# Shaping a helical minibinder against a bacterial nuclease

A leucine on a β-strand of the target, a nuclease from Pseudomonadota, sits where two helices of a 75-residue minibinder meet its surface. Around it lie tyrosines, charged side chains and the target's N-terminus.

Target sequence: MLAQGRVVGVSDGDTLTVLGSNKRNYKIRLQGIDAPETKQAHGQKCKEMLMTRAVNLTADVEAYKLDRYGRVVAKITVEGNDVALEQIKAGCGWHYSAYAKEQSANDQAAYAAAEKQARKSKRGLWRDKEPQAPWDFRKQQP

Starting binder: MEEEREEYYLRILRRLSNQAEEFAKRAETSTNGKARRRARELLEILLDFLEMVKSSTKSEKIIEEIERILKKYRR

The predicted pose of the binder on its target:
Amino acid sequence: MLAQGRVVGVSDGDTLTVLGSNKRNYKIRLQGIDAPETKQAHGQKCKEMLMTRAVNLTADVEAYKLDRYGRVVAKITVEGNDVALEQIKAGCGWHYSAYAKEQSANDQAAYAAAEKQARKSKRGLWRDKEPQAPWDFRKQQP
Amino acid sequence: MEEEREEYYLRILRRLSNQAEEFAKRAETSTNGKARRRARELLEILLDFLEMVKSSTKSEKIIEEIERILKKYRR
């Protein structure tokens, strides 16, 4: 859904907060990406990169659904750029199907290609020989 | 604006309307009090977000669809 708001915070590499025109905060879960957890290798750097792309800027919000936590699952565009796609290009996330179910075919293809290129170019987290996926990291947590 | 983009958003609104129906049904019929409260909370978040979208768009078709959803579930 097309709405606009100002990005007022970033929780991690795939979650941010948008202040809507109705003065309410909306927690946004970025579509199609799973970023390293904040305690995981690259997590803090990828969070800070998302902050640089988005904080204090106007975001176009294309909402797809609410998740069970009350987060708006969405594509976020800032200054004409899909921020989740740019994070993947920079090696700051995996293209992740659990939040990709509602993605358009074009976006799914673009995210997959961006991950492949980031892996090939050893960008960001792909500099690690065996980078641990966030879903595997979460399973190791007690 | 592009009519293709408008149709894409109308498809998304239909999905969100289905989600509102699921939350509303759960809020009324679940035997679990926590589940009823949670469903009501999720419905409120969704409807508040749709109000923001309505105030942000100039598309008459999108406005009309959002008004239909709000009328049905905001009571």

All structures and outcomes here are model predictions, untested by experiment. In the starting model, binder helix 1 runs along the target's N-terminus and its strand from Glu62 to Leu66, while helix 2 reaches from target Tyr69 across Leu66 to Tyr26. Each round mutates the binder and is compared with the working design, the best so far.

## Round 1: L16R+Q19I

L16R+Q19I is predicted to be strongly deleterious. Originally, helix 1 rests Leu16 against target Lys65, and its Gln19 hydrogen-bonds to the backbone of target Leu66. The mutant cannot be placed reliably, so its contacts are unknown. Arginine may be repelled by the lysine, and isoleucine cannot form that side-chain bond. The starting design stays.

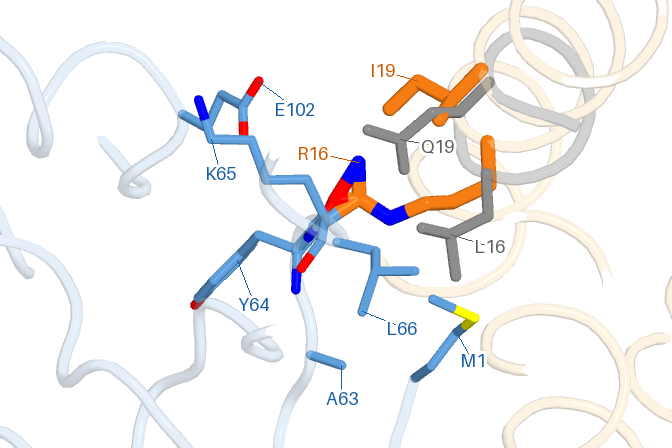
L16R+Q19I near target Tyr64, Lys65 and Leu66, with old side chains gray, new ones orange and target residues blue. Each close-up shows one of several predicted models, with close polar atoms joined by dashes; a bond that most other predictions lack is treated as absent in the text.

## Round 2: L46R+M52F

L46R+M52F gives a far poorer predicted binder and is discarded. On helix 2, Arg46 bonds to the backbone of target Leu66, while binder Gln19 loses its bond there. Phe52 trades methionine's contact with target Asn22 for Ala3 and Gln4. A largely buried charge or an oversized ring could be responsible.

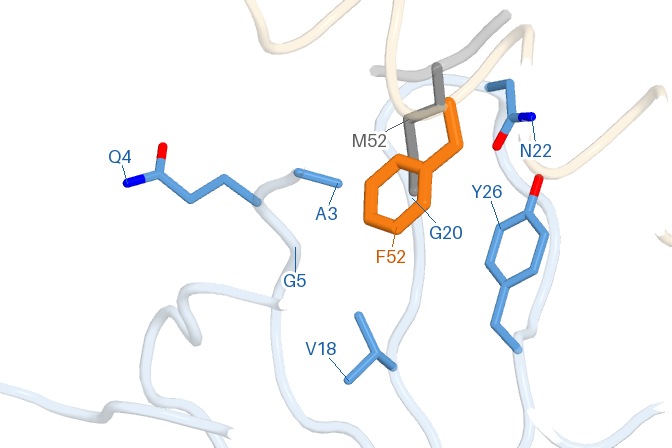
M52F among target Ala3, Gln4, Gly20, Asn22 and Tyr26.

## Round 3: Y9W+V53M

With Y9W+V53M, the modelled interaction gets weaker, so neither is kept. Trp9 on helix 1 retains target Met1 and Glu62 but loses Leu2, and Met53 on helix 2 touches target Met1 just as valine does. Binder hydrogen bonds to target Glu62 and Tyr26 disappear, suggesting that the added bulk unsettles neighbouring residues.

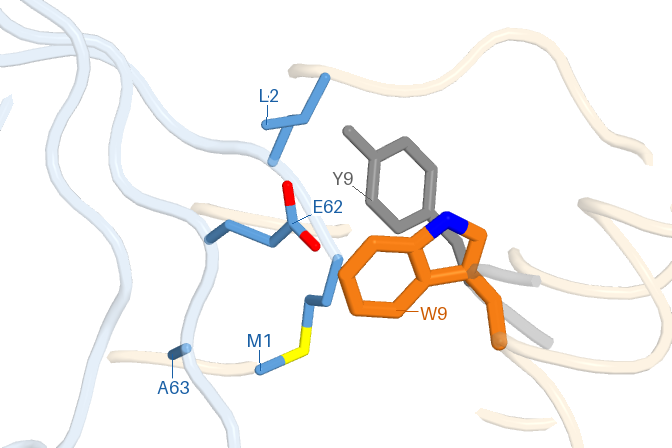
Y9W beside target Met1, Leu2 and Glu62.

## Round 4: L16F+M52L

L16F+M52L is predicted to be beneficial and becomes the working design. Where Leu16 meets only target Lys65, Phe16 also covers Met1, Ala63 and Tyr64. Leu52 keeps methionine's contacts with target Gly20, Asn22 and Tyr26, adding Ala3 and Ser21. Broader nonpolar packing plausibly explains the gain, though the credit cannot be divided.

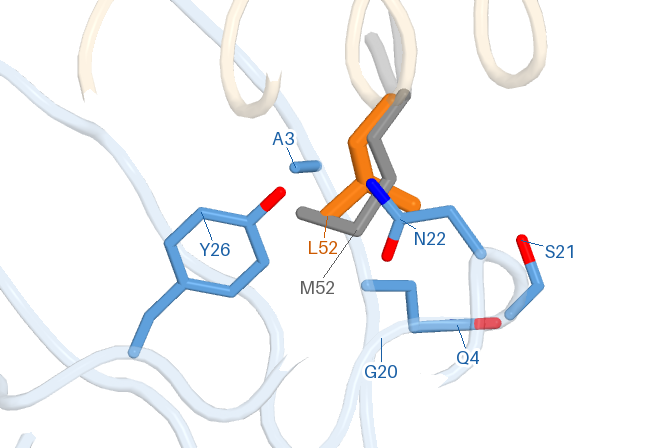
M52L among target Ala3, Gly20, Ser21, Asn22 and Tyr26.

## Round 5: Y9A+I45Y

Y9A+I45Y is inferior by the score and is dropped. Ala9 gives up target Leu2 and only grazes Met1. On helix 2, Tyr45 keeps target Leu66, reaches Arg24 and Tyr26, and bonds to the Lys27 backbone. Binder Phe49, however, loses target Val61. Extra contacts in one place need not repay losses elsewhere.

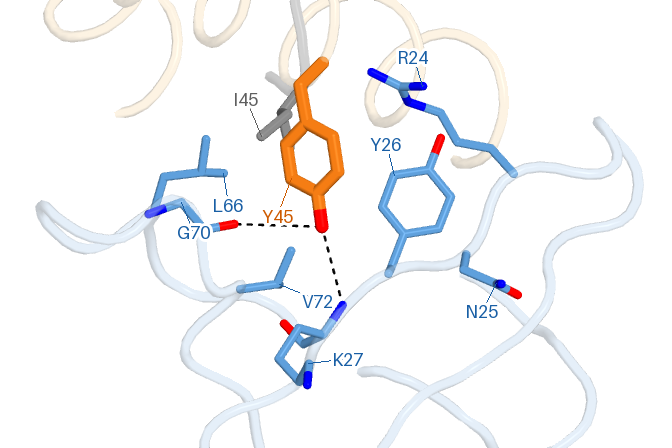
I45Y near target Arg24, Tyr26, Lys27 and Leu66.

## Round 6: F16Y+L42R

The modelled interaction becomes much weaker with F16Y+L42R, and the pair is rejected. Tyr16 loses target Met1 and Ala63, perhaps because its hydroxyl fits poorly against nonpolar groups. On helix 2, Arg42 leaves target Leu66 for Tyr69, Gly70 and a bond to the Arg68 backbone, removing some of the leucine's hydrophobic cover.

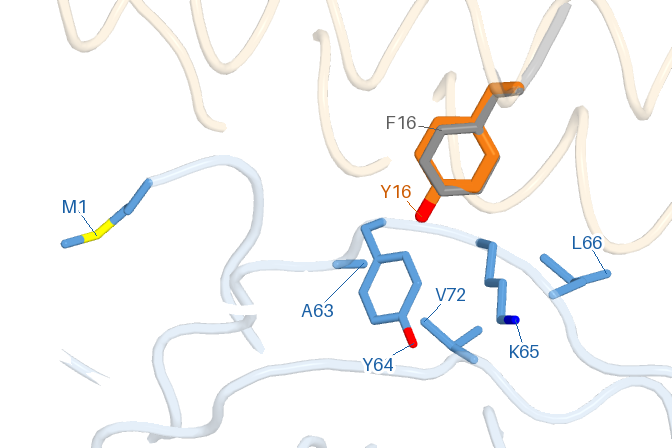
F16Y beside target Met1, Ala63, Tyr64 and Lys65.

## Round 7: D48A+F49Q

D48A+F49Q is far inferior by the score and is not retained. Ala48 still touches target Arg24 but lacks aspartate's salt bridge. Phe49, central to helix 2, spans target Ala3, Tyr26, Val61, Ala63 and Val72, whereas glutamine reaches only Tyr26. Vacating this hydrophobic patch is the likeliest cost, although the mutations are not separated.

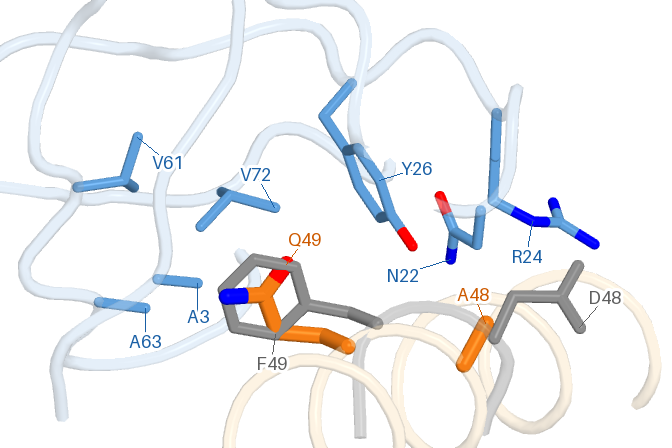
D48A+F49Q facing target Arg24, Tyr26, Val61, Ala63 and Val72.

## Round 8: R38K+L52E

R38K+L52E is predicted to be neutral, leaving the working design unchanged. On helix 2, Lys38 loses arginine's bond to the backbone of target Tyr69. Glu52 gives up target Ala3, Asn22 and Tyr26 but hydrogen-bonds to Ser21. At this loop, polar bonds may compensate for lost packing.

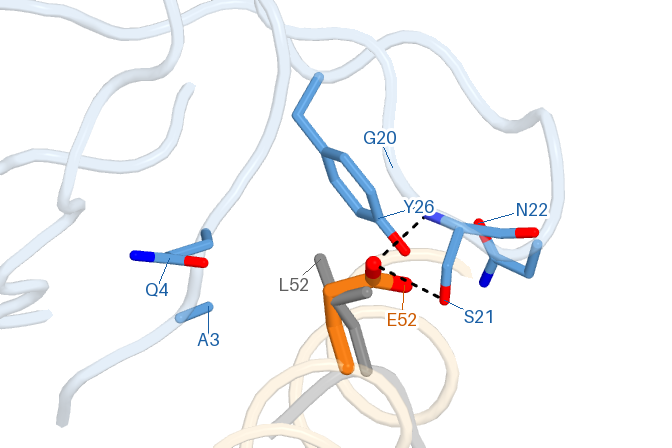
L52E near target Gly20, Ser21, Asn22 and Tyr26.

## Round 9: R15L+F16M

R15L+F16M makes about as good a predicted binder and is not adopted. Leu15 loses arginine's bond to the backbone of target Tyr64 and finds no lasting partner. Met16 keeps target Met1, Ala63 and Tyr64, though not Lys65, so a flexible nonpolar chain can apparently stand in for the ring.

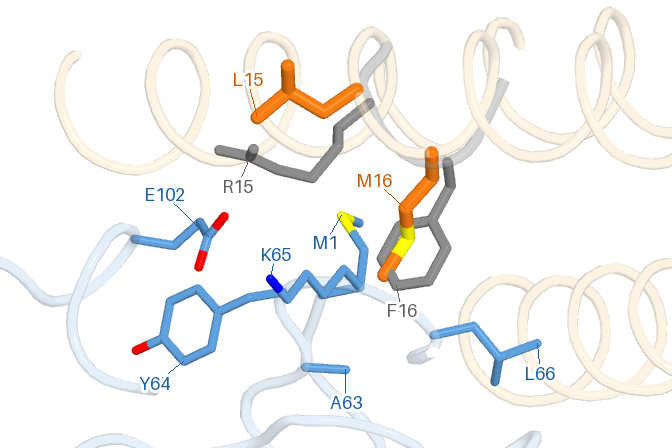
R15L+F16M near target Met1, Ala63, Tyr64 and Lys65.

## Round 10: D48N+L52D

D48N+L52D leaves the modelled interaction about the same, and the working design stands. Asn48 still lies against target Arg24, without the salt bridge. Asp52 loses target Ala3 but hydrogen-bonds to Ser21, Tyr26 and the Asn22 backbone. Again, an acidic side chain seems able to replace leucine by bonding to the loop.

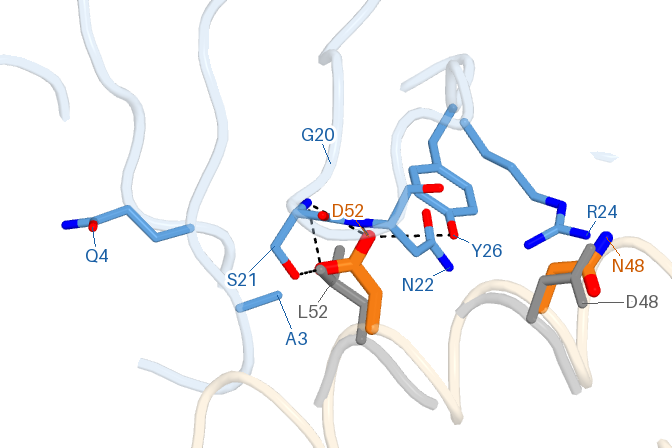
D48N+L52D beside target Ser21, Asn22, Arg24 and Tyr26.

## Round 11: D48N+S56Q

D48N+S56Q yields a better predicted binder and is carried forward. Asn48 keeps target Arg24 and a main-chain bond to Tyr26, but gives up the salt bridge and a bond to Asn22. Late in helix 2, Ser56 scarcely reaches the target, whereas the longer Gln56 lies against target Gln4 and bonds to its backbone. That contact plausibly supplies the gain, although S56Q is not tested alone.

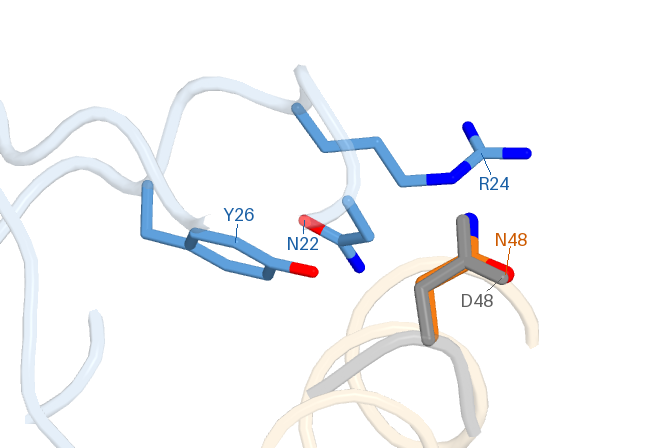
D48N beside target Asn22, Arg24 and Tyr26.

## Round 12: F16Y+L52A

F16Y+L52A is predicted to be severely deleterious and is set aside. Tyr16 gains target Met1 and a bond to the Lys65 backbone but again loses Ala63. Ala52 is too short to preserve leucine's packing on target Gly20, Asn22 and Tyr26. Sharing a large drop with round 6 makes tyrosine suspect, though each pair contains another plausible cause.

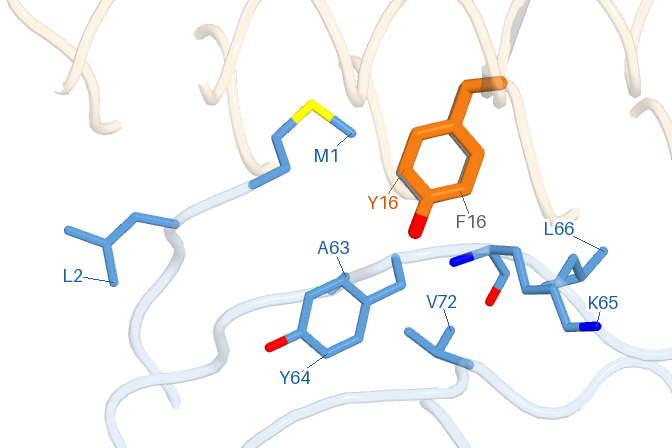
F16Y near target Met1, Ala63, Tyr64 and Lys65.

## Round 13: F16I+Q19V

With F16I+Q19V, the modelled interaction weakens sharply, and both are discarded. Ile16 touches target Met1 and Tyr64 but loses Ala63 and Lys65. Val19 only brushes target Leu66 and lacks glutamine's bond to its backbone. Both replacements are β-branched, which tends to disfavor a helix. As in round 1, losing binder Gln19 accompanies a large drop.

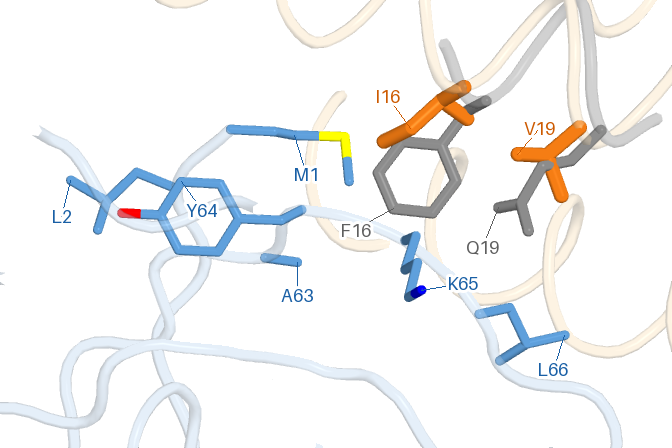
F16I+Q19V along target Ala63, Tyr64, Lys65 and Leu66.

## Round 14: Y9D+R38K

Y9D+R38K is about equal by the score and is not kept. Asp9 preserves tyrosine's bond to the backbone of target Met1 but loses Leu2 and Glu62. Lys38 forfeits the bonds to the backbone of target Arg68 and Tyr69. New packing by binder Arg5 and Leu50 on the target's N-terminus may compensate.

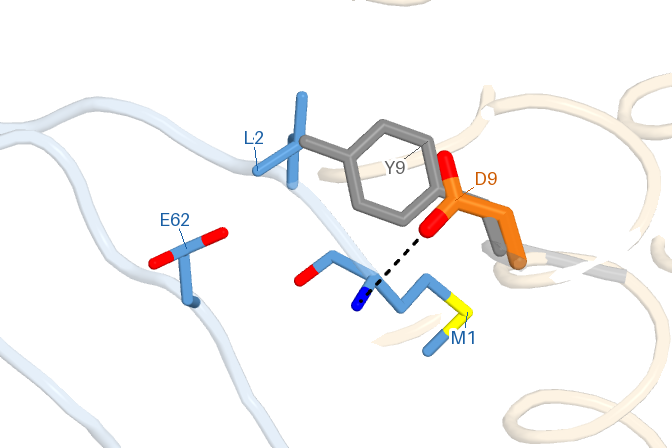
Y9D near target Met1, Leu2 and Glu62.

## Round 15: Y8L+L46I

Y8L+L46I is predicted to be neutral, so the working design remains. On helix 1, both Tyr8 and Leu8 only skim target Glu62. Ile46 sits closer to target Leu66 than leucine does, while binder Phe23 loses that contact. The packing seems redistributed rather than improved.

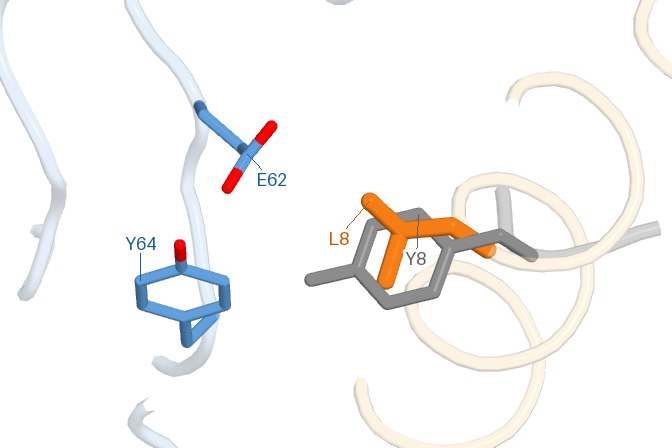
Y8L near target Glu62 and Tyr64.

## Round 16: L13I+E64A

L13I+E64A makes little difference to the modelled interaction and is left behind. Leu13 on helix 1 has no persistent target partner, and Ile13 only grazes target Leu2. Binder position 64, on helix 3, stays clear of the target as either residue, so little change is unsurprising.

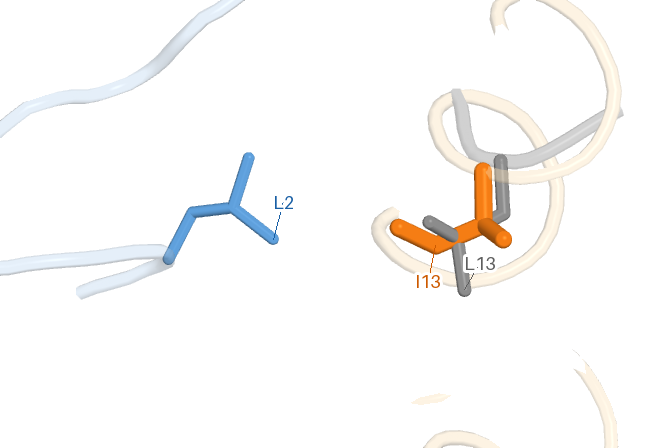
L13I near target Leu2.

## Round 17: L52N+V53L

L52N+V53L gives a poorer predicted binder and is rejected. Asn52 loses target Gly20 but bonds to Ser21. Leu53 shifts from target Leu2 to Met1 and Ala3, while binder Phe49 loses Ala3. Since other polar residues are tolerated at 52, crowding by Leu53 is a reasonable guess, but the contacts do not settle it.

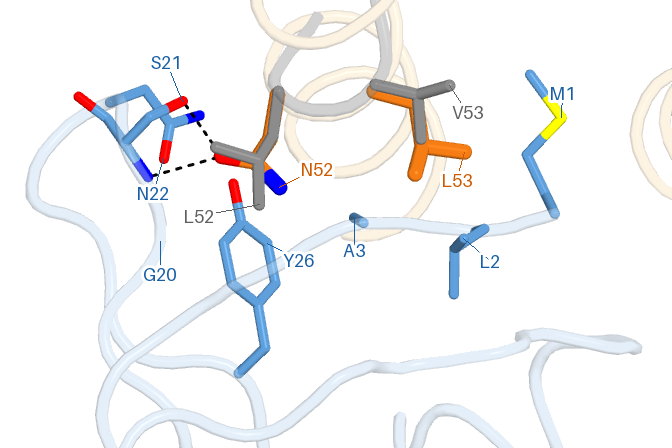
L52N+V53L among target Met1, Leu2, Ala3, Gly20 and Ser21.

## What this target wants from a binder

The best design comes from round 11. It carries L16F+D48N+M52L+S56Q and is a far better predicted binder than the start, with a confidently modelled interface.

Final binder: MEEEREEYYLRILRRFSNQAEEFAKRAETSTNGKARRRARELLEILLNFLELVKSQTKSEKIIEEIERILKKYRR

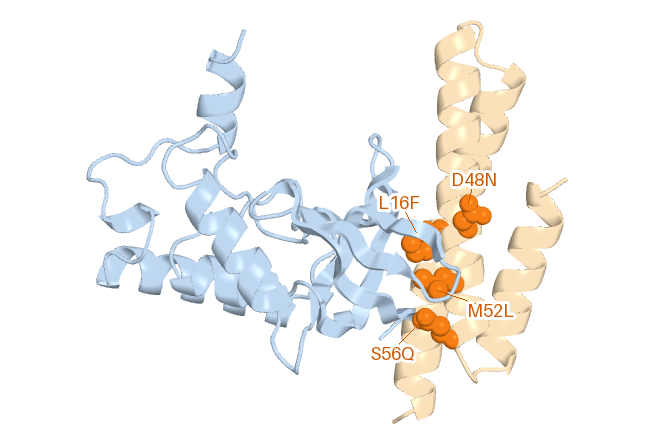
The final complex, with the target pale blue, the binder pale orange and side chains changed from the start as orange spheres.

The predictions favor a hydrophobic centre: binder Phe49 over the patch formed by target Tyr26, Val61, Ala63 and Val72, phenylalanine or methionine at binder position 16 reaching target Ala63 and Tyr64, and binder Leu42 and Ile45 on target Leu66. They also favor glutamines at binder positions 19 and 56, bonding to the target backbone at Leu66 and Gln4.

The binder's edges appear more forgiving. Position 52 accepts leucine or an acidic residue that bonds to target Ser21, position 48 needs no salt bridge, and positions 8, 15 and 38 tolerate the replacements tried.

The models disfavor designs with arginine at binder positions 16, 42 or 46, tyrosine or isoleucine at 16, a β-branched residue at 19, glutamine at 49, alanine or phenylalanine at 52, or anything larger than valine at 53. Because every mutation comes in a pair, each preference remains an inference.